# Designing a minibinder for a DUF2059 protein

The target is the DUF2059 domain-containing protein from Saezia sanguinis.

Target sequence: MKKWYRWILPLFVALLCLNVQAQTQTQTQTPSDASIRQLLQVSNAQGALANSQDMQKDMLTQLTQQLQVISPQLNNKQRAILDQMVNDLAALIGKYTSWERLEPVMLSIYQQVYTQEEVDALIAFYSSPTGQSVAQKIPQLTSLTTQVMQEQMMEMIPELQRIQSSAMQAMESAQ

Starting binder sequence: MKSAKERFEEFIENSDGLSAKEFIKQGLEYAREYIEESKDSGNAEEIFRVFMKMIVKAALAVAEDLL

In silico complex, binder last:
């Protein structure tokens, strides 16, 4: 089970924020919590999270509904249990991805990565009309990038299976 | 060789790296094959257990896409 990209998502957002910077700093100041919160606000990080959570809950609900449609063998009690389980899983995910839990982590990451001057410049950029347009396109860019990476992974899986099958056949022949 | 149930369970276990969208899309294709092969068997308890596994795995994929 690959979990490495869940640690990359906050860093990917930070990396996108870096795309507009080419400045050298002569003094380093750790960004204040307030300035990082302002940056997160003008880039709409909280709203983007809430939208993603709604979309993910809808996917789980749709999955359960389709499984129930194709499975006449399930009785109404079993269907109700699956519905309740989806609600519970969605609530659990919402708990662990809440803004209240993620914001302190993002503050810490930004304080490790950026100076105050860089945060101020990002705030100025994202507050501008061009910056707002860029911020609104970040979800599309992320989705397209993720889709390409998933296509690469999907192409790789059959090759992994062929390697496994060849090794299994070689092991059987060596007996 | 492998039954549709075995192929479905194997997919569920070996689908690391898929987005929630792709996992659900492909998983539903395996589920339809499983149900088609099982429609005369009537083993609702086993279908229920495999569906729970798929739903839990989908929830993990959803959480990974968020994080």
């Amino acid at each position: 089970m690959k979990k490495w990209y869940r640690w990359i998502l906050p860093l990917f957002v930070a990396l996108l924020c870096l795309n507009v910077q080419a400045q050298t700093q002569t003094q380093t100041q750790t960004p204040s919590d307030a300035s990082i919160r302002q940056l997160l606000q003008v880039s709409n990080a909280q709203g983007a999270l809430a939208n993603s959570q709604d979309m993910q809950k809808d996917m789980l609900t749709q999955l359960t509904q389709q499984l129930q449609v194709i499975s006449p063998q399930l009785n109404n009690k079993q269907r109700a249990i699956l519905d309740q389980m989806v609600n519970d899983l969605a609530a659990l995910i919402g708990k662990y991805t809440s803004w209240e839990r993620l914001e302190p982590v993002m503050l810490s990451i930004y304080q490790q990565v950026y100076t105050q001057e860089e945060v101020d410049a990002l705030i100025a950029f994202y507050s501008s009309p061009t910056g707002q347009s860029v911020a609104q396109k970040i979800p599309q860019l992320t989705s397209l990038t993720t889709q390409v990476m998933q296509e690469q992974m999907m192409e790789m899986i059959p090759e992994l299976q062929r390697i496994q099958s060849s090794a299994m056949q070689a092991m059987e022949s060596a007996q | 060789m492998k039954s549709a149930k075995e192929r479905f369970e194997e997919f569920i276990e070996n689908s690391d790296g898929l987005s929630a969208k792709e996992f659900i899309k492909q998983g539903l294709e395996y589920a339809r094959e499983y149900i088609e092969e099982s429609k005369d068997s009537g083993n609702a308890e086993e279908i229920f257990r495999v569906f729970m596994k798929m739903i839990v795995k989908a929830a993990l994929a959803v959480a990974e896409d968020l994080l």

All structures here are modeled, and the effects on binding are estimates that no experiment has tested.

## The edges of the interface

Round 1 makes the replacement E64I in the binder's helix 3, where the glutamate only grazes target K3 and Y5. The change is predicted to strengthen binding greatly, and the variant becomes the parent sequence. I64 has no lasting contact with the target, and binder S38 loses its backbone hydrogen bond to target Q73, so the contacts do not explain the gain.

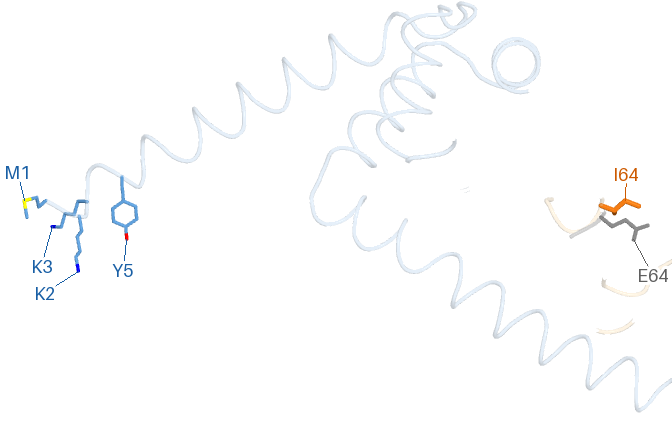
E64I near target M1, K2, K3 and Y5, with the old side chain in gray, the new one in orange and target residues in blue. Here and below, any dashes link polar atoms that lie close in one sampled model; only those that persist from model to model count as bonds in the text.

Round 2 tries K21E in helix 2, at a lysine that brushes target M59. By the model, the variant is about as likely to bind as before. E21 forms a hydrogen bond to target Q150, but a bond at an exposed edge competes with water and may be worth little. The parent sequence stays.

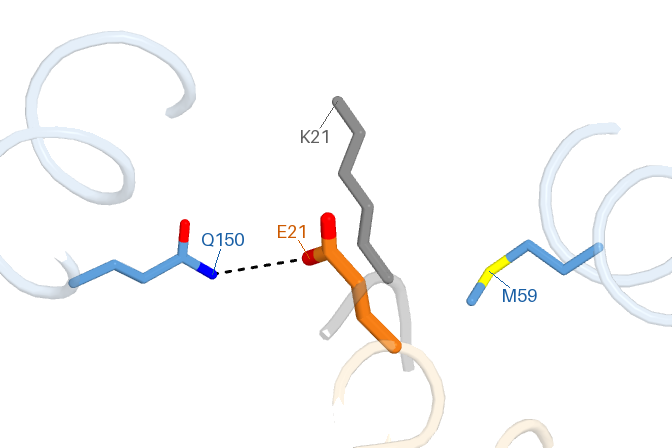
K21E with target M59 and Q150.

## The helical core

Round 3 combines L28M/F51M/M54F/I55H. In helix 2, L28 rests against target L63, Q66 and L67. In helix 3, F51 meets target L67, S71 and L74, M54 meets L63 and L67, and I55 meets T64, L67, L82 and M85. Predicted binding weakens sharply, and the set is dropped.

M28 adds target I70 and F54 keeps the old partners, but M51 retains only L67, while H55 gives up L67 and hydrogen-bonds to T64. Losing an aromatic ring and placing a polar group among hydrophobic residues are both plausible costs, though neither is isolated.

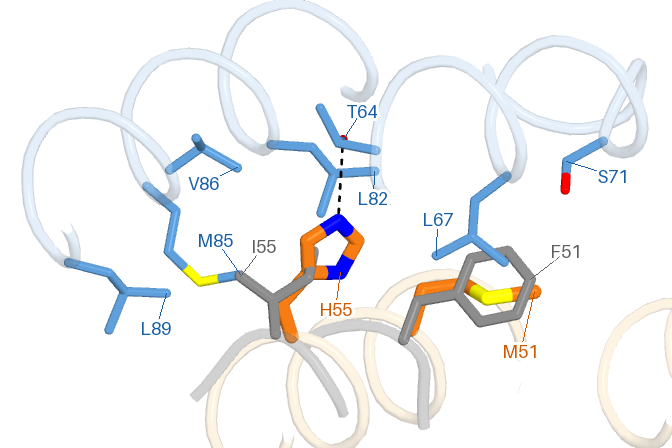
I55H and F51M among target T64, L67, S71, L82, M85, V86 and L89.

In round 4, A59Q replaces a helix 3 alanine that sits against target L60 and L89. The model makes this variant less likely to bind, so it is not kept. Q59 holds both leucines, reaches target I93 and hydrogen-bonds to target Q56. However, binder V62 loses a backbone hydrogen bond to Q56 and binder A63 loses I93, suggesting that the longer, polar side chain displaces its neighbors.

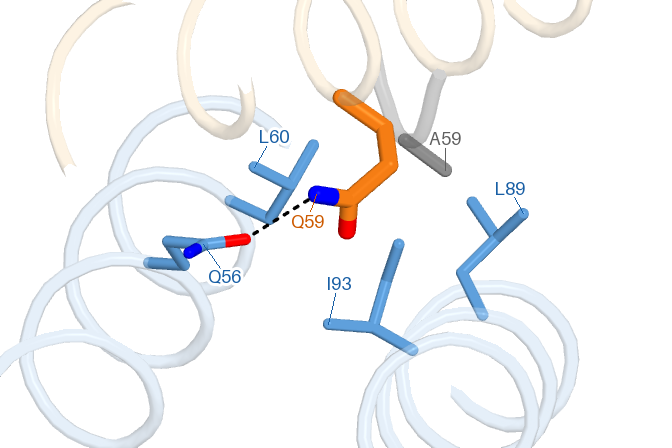
A59Q with target Q56, L60, L89 and I93.

## Around the start of helix 2

Round 5 introduces K21E/E22R/S41E/E45D. In helix 2, K21 lightly touches target M59, and E22 does the same with Q150 and M154. S41, in a loop, has no steady partner, and E45 in helix 3 skims target Q78. Together the replacements are predicted to strengthen binding, and all are carried into the new parent sequence.

D45 now hydrogen-bonds to target Q78, and R22 adds a faint contact with target E151, whose charge it complements. E21 still only brushes M59, and E41 stays clear of the target. The new polar contacts may help, but the credit belongs to the set; K21E alone made no clear difference.

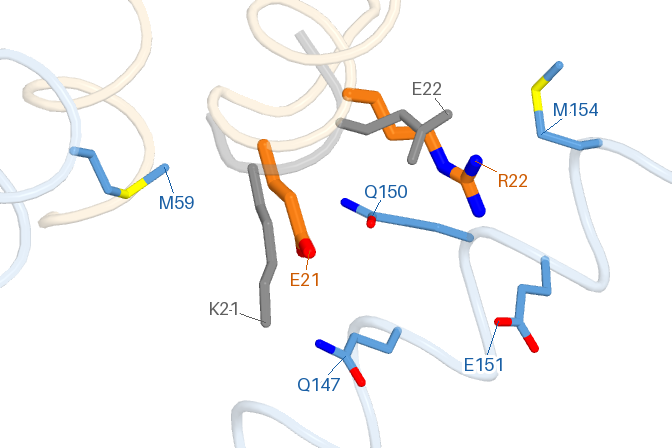
E22R and K21E near target M59, Q147, Q150, E151 and M154.

Round 6 tests S19V in the loop before helix 2, where the serine hydrogen-bonds to target Q150. The variant is much less likely to bind, by the model, and is set aside. The binder shifts position, and V19 lies against target Y96. A branched, nonpolar side chain may favor a different neighborhood or disturb the loop leading into the helix.

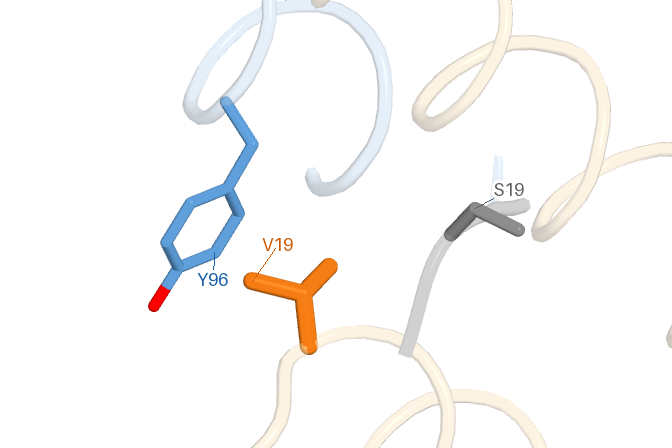
S19V beside target Y96, with the old binder superimposed on the new pose.

Round 7 brings A20R/R22T/A31M/F51Y. The helix 2 residues make only glancing contacts: A20 with target M59, R22 with Q150, E151 and M154, and A31 with L67 and I70. F51 is seated on target L67, S71 and L74. A large loss of binding is predicted, and the parent sequence stands. The model cannot place this variant reliably, so its contacts are unknown. Extra bulk at the alanines or a buried hydroxyl at position 51 could be responsible.

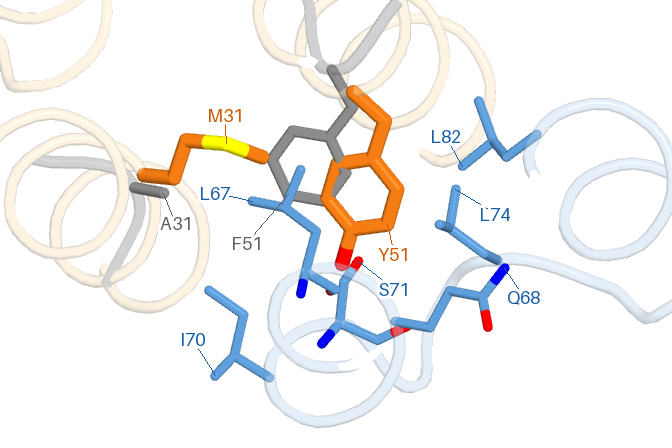
F51Y and A31M, overlaid on the parent's pose, with target L67, Q68, I70, S71, L74 and L82.

## Along helix 3

Round 8 makes L66N at the end of helix 3, where the leucine lies against target L49, S52 and T97. Predicted binding is essentially unchanged, and the parent sequence keeps its leucine. N66 trades those partners for target Q56, which suggests that this end of the helix can rearrange at little cost.

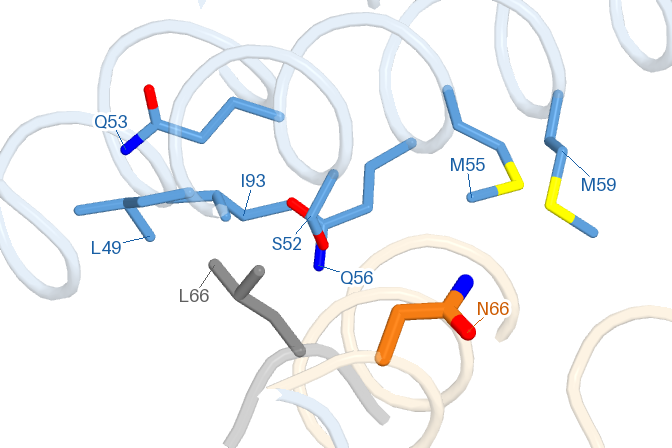
L66N with target L49, S52, Q53, M55, Q56, M59 and I93.

Round 9 applies E21Y/I24F/D45L/F48L. In helix 2, E21 grazes target M59, and I24 nestles against M59 and L63. In helix 3, D45 hydrogen-bonds to target Q78, and F48 covers Q78, I81 and L82. This combination is predicted to weaken binding and goes no further.

Y21 brushes target Q150 and F24 keeps the old partners, but L45 cannot form the hydrogen bond and L48 no longer reaches I81. Binder S19 also loses its bond to Q150, and binder I55 and L66 lose target M85 and L49, respectively. The cost may be spread over several of these changes.

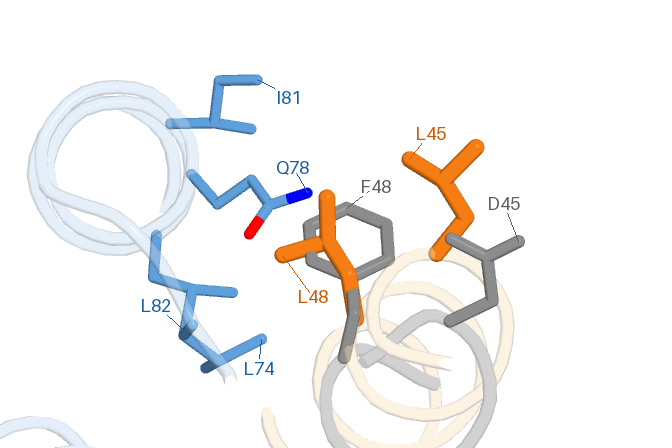
F48L and D45L with target L74, Q78, I81 and L82.

In round 10 the replacements are G42S/F51W/M54Q/I55M. G42 lies in a loop without steady target contact, while F51, M54 and I55 surround target L67 and also reach S71 and L74, L63, and T64 and M85, respectively. By the model, binding becomes far less likely, and the variant is discarded. No dependable arrangement of the complex emerges. An oversized ring at position 51 or a polar amide at 54 might spoil the fit, as might losing the loop's flexible glycine.

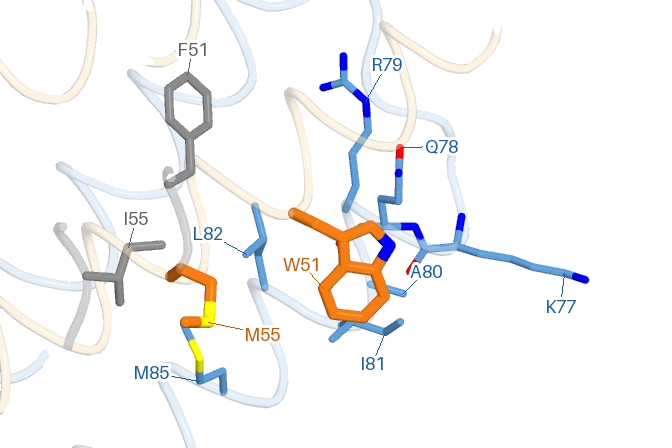
I55M and F51W, overlaid on the parent's pose, with target K77, Q78, R79, A80, I81, L82 and M85.

Round 11 tries A58E, at a helix 3 alanine just within reach of target L60 and L63. It is predicted to weaken binding substantially and is not adopted. E58 presses against both leucines, and binder A20 gains target M59, while binder V62 loses M59 and L60. The likely problem is a carboxylate pulled out of water onto a hydrophobic surface that offers no compensating charge.

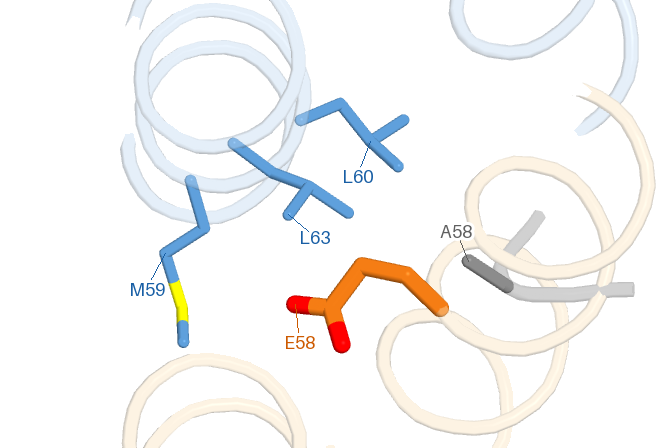
A58E against target M59, L60 and L63.

Round 12 combines R22E/A61K/I64E/D65E. R22 skims target Q150, E151 and M154. In helix 3, A61 and I64 have no steady target contact, and D65 grazes target Q56. The model rates the variant much less likely to bind, leaving the parent sequence in place.

E22 keeps only a faint touch on target Q150, E65 brushes R6 and Q56, and K61 and E64 stay clear of the target. Binder V62 loses target M59, and the contacts of binder L66 and L67 shift. The set undoes E64I and E22R, so the loss agrees with the earlier gains, although no single cause can be assigned.

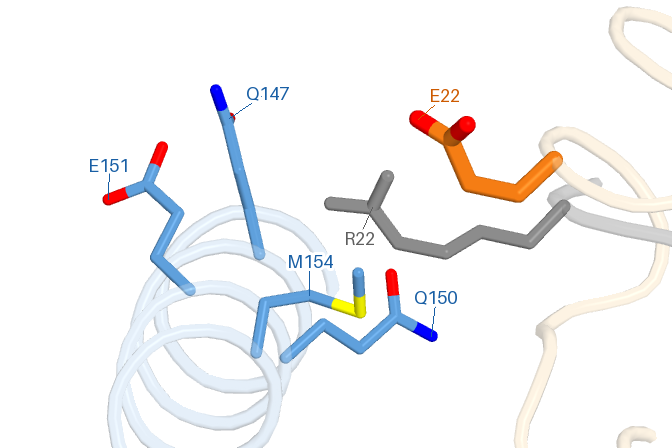
R22E near target Q147, Q150, E151 and M154.

## Helix 2 and the interface rim

Round 13 tests L28H/A31I/R32K/A59G. In helix 2, L28 contacts target L63, Q66 and L67, A31 grazes L67 and I70, and R32 leans on I70. A59 in helix 3 meets target L60 and L89. Predicted binding falls steeply, and none of these replacements is retained. The binder's placement is too uncertain to read contacts from. Histidine may suit the leucine patch poorly, isoleucine may crowd it, and glycine tends to loosen a helix.

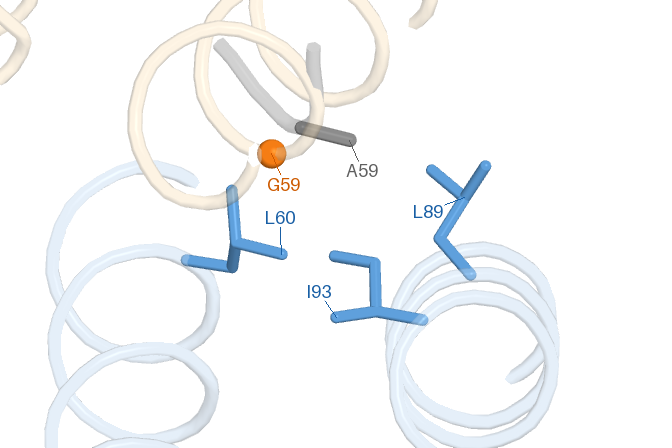
A59G, overlaid on the parent's pose, with target L60, L89 and I93.

Round 14 makes S19N, replacing the loop serine that hydrogen-bonds to target Q150. The variant is about equally likely to bind, by the model, and the parent sequence is unchanged. N19 only brushes Q150, and binder M54 loses target L67. The hydrogen bond therefore seems dispensable. Taken with S19V, this points to a preference for a small polar residue, perhaps because serine and asparagine can both cap the start of a helix.

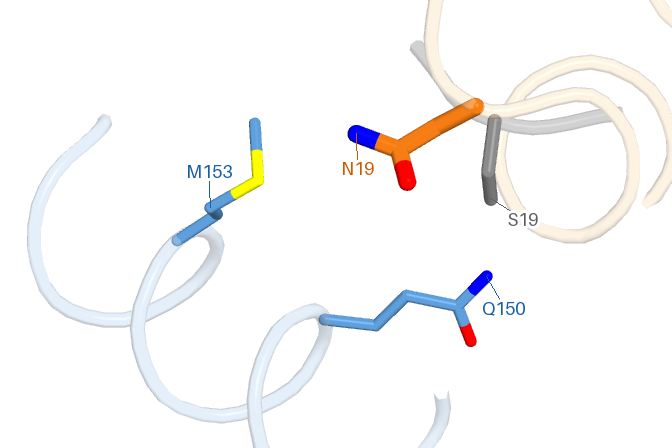
S19N near target Q150 and M153.

Round 15 tries D65A near the end of helix 3, where the aspartate skims target Q56. The prediction shows no appreciable change in binding, so D65 stays. A65 makes no steady target contact, and the faint one it gives up probably contributed little.

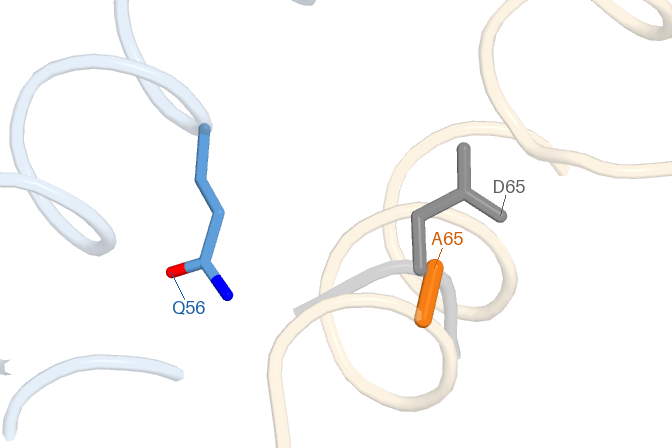
D65A beside target Q56.

## The start of helix 3

In round 16, F48Y adds a hydroxyl to the ring that covers target Q78, I81 and L82. This is predicted to weaken binding, and phenylalanine is retained. Y48 has the same partners, so the contacts offer no explanation. One possibility is that the hydroxyl is partly buried with nothing to bond to.

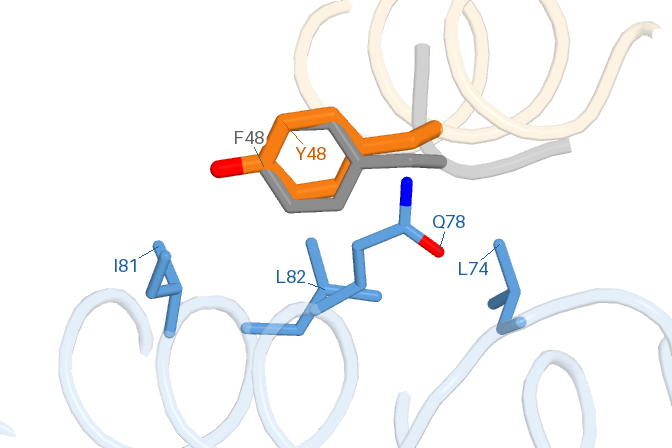
F48Y with target L74, Q78, I81 and L82.

Round 17 tests A44L, at an alanine that rests against target Q73. The variant is far less likely to bind, by the model, and is dropped. L44 still meets Q73, but binder I47 no longer does, and the hydrogen bonds from binder D45 to target Q78 and from binder S19 to target Q150 disappear. The larger side chain probably wedges the binder away from the target's loop.

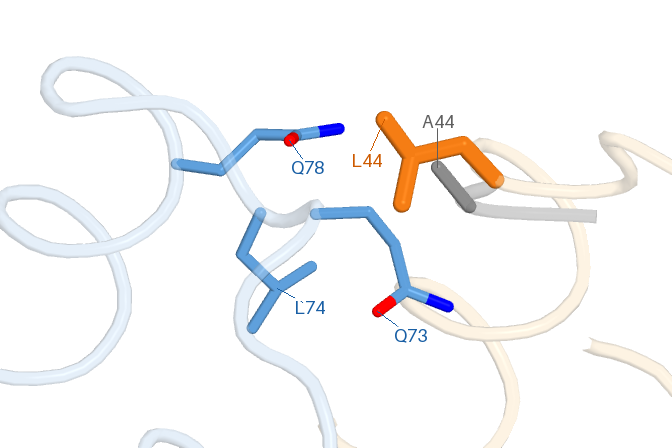
A44L with target Q73, L74 and Q78.

Round 18 makes A44G, removing the methyl group that touches target Q73. Predicted binding stays about level, and the parent sequence keeps its alanine. G44 lightly contacts target Q73, L74 and Q78, and binder S38 regains its backbone hydrogen bond to Q73. Together with A44L, this suggests that being small matters more here than the side-chain contact itself.

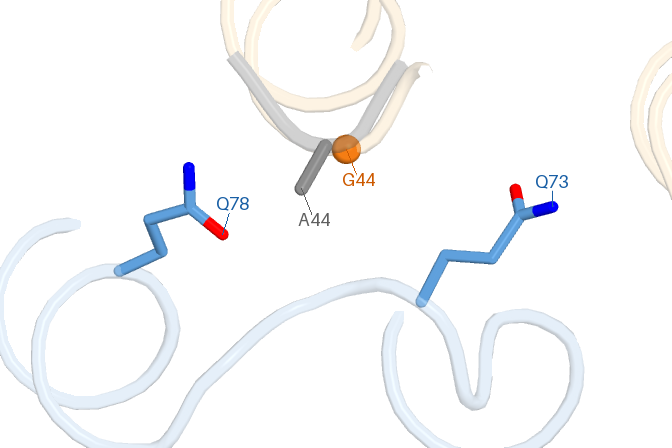
A44G with target Q73 and Q78.

## What the target wants from a binder

The best design is the parent sequence from round 5, carrying K21E/E22R/S41E/E45D/E64I. It is predicted to bind much more strongly than the starting design, and its modeled interface is confident.

Final binder sequence: MKSAKERFEEFIENSDGLSAERFIKQGLEYAREYIEESKDEGNADEIFRVFMKMIVKAALAVAIDLL

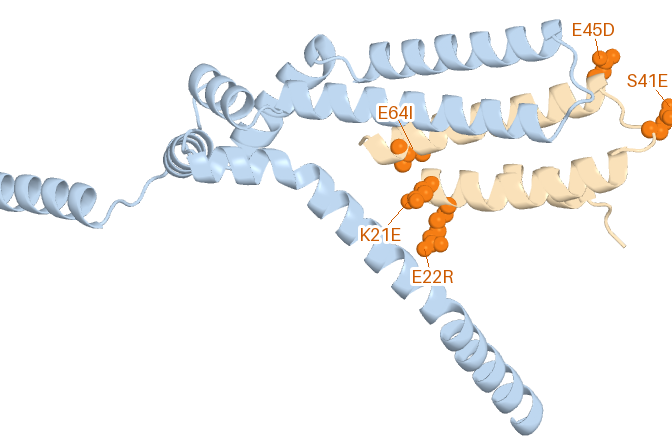
The final complex, with the target in pale blue, the binder in pale orange and the side chains that differ from the start as orange spheres.

The predictions favor a hydrophobic face built from helices 2 and 3. Binder I24, L28, I35, F51, M54 and I55 cover the target surface around M59, L63, L67 and I70, while binder F48, M52 and V56 extend the face to target I81, L82 and M85. Phenylalanine is preferred to tyrosine at position 48. Every set that altered binder L28, F51, M54 or I55 was predicted to weaken binding greatly, although those positions were never tested alone.

Where the chains come close, the model favors small side chains: alanine or glycine at binder position 44, and alanine at 58 and 59, facing the target's leucines. At the rim it favors serine or asparagine at 19, and the polar set that includes R22 and D45. It also strongly prefers isoleucine to glutamate at 64, for reasons the contacts leave open, while 65 and 66 tolerate the replacements tried there singly.

The predictions argue against bulk at binder position 44, valine at 19, and charged or long polar groups on the hydrophobic face. An added hydrogen bond or contact does not by itself make a design more likely to bind in the model.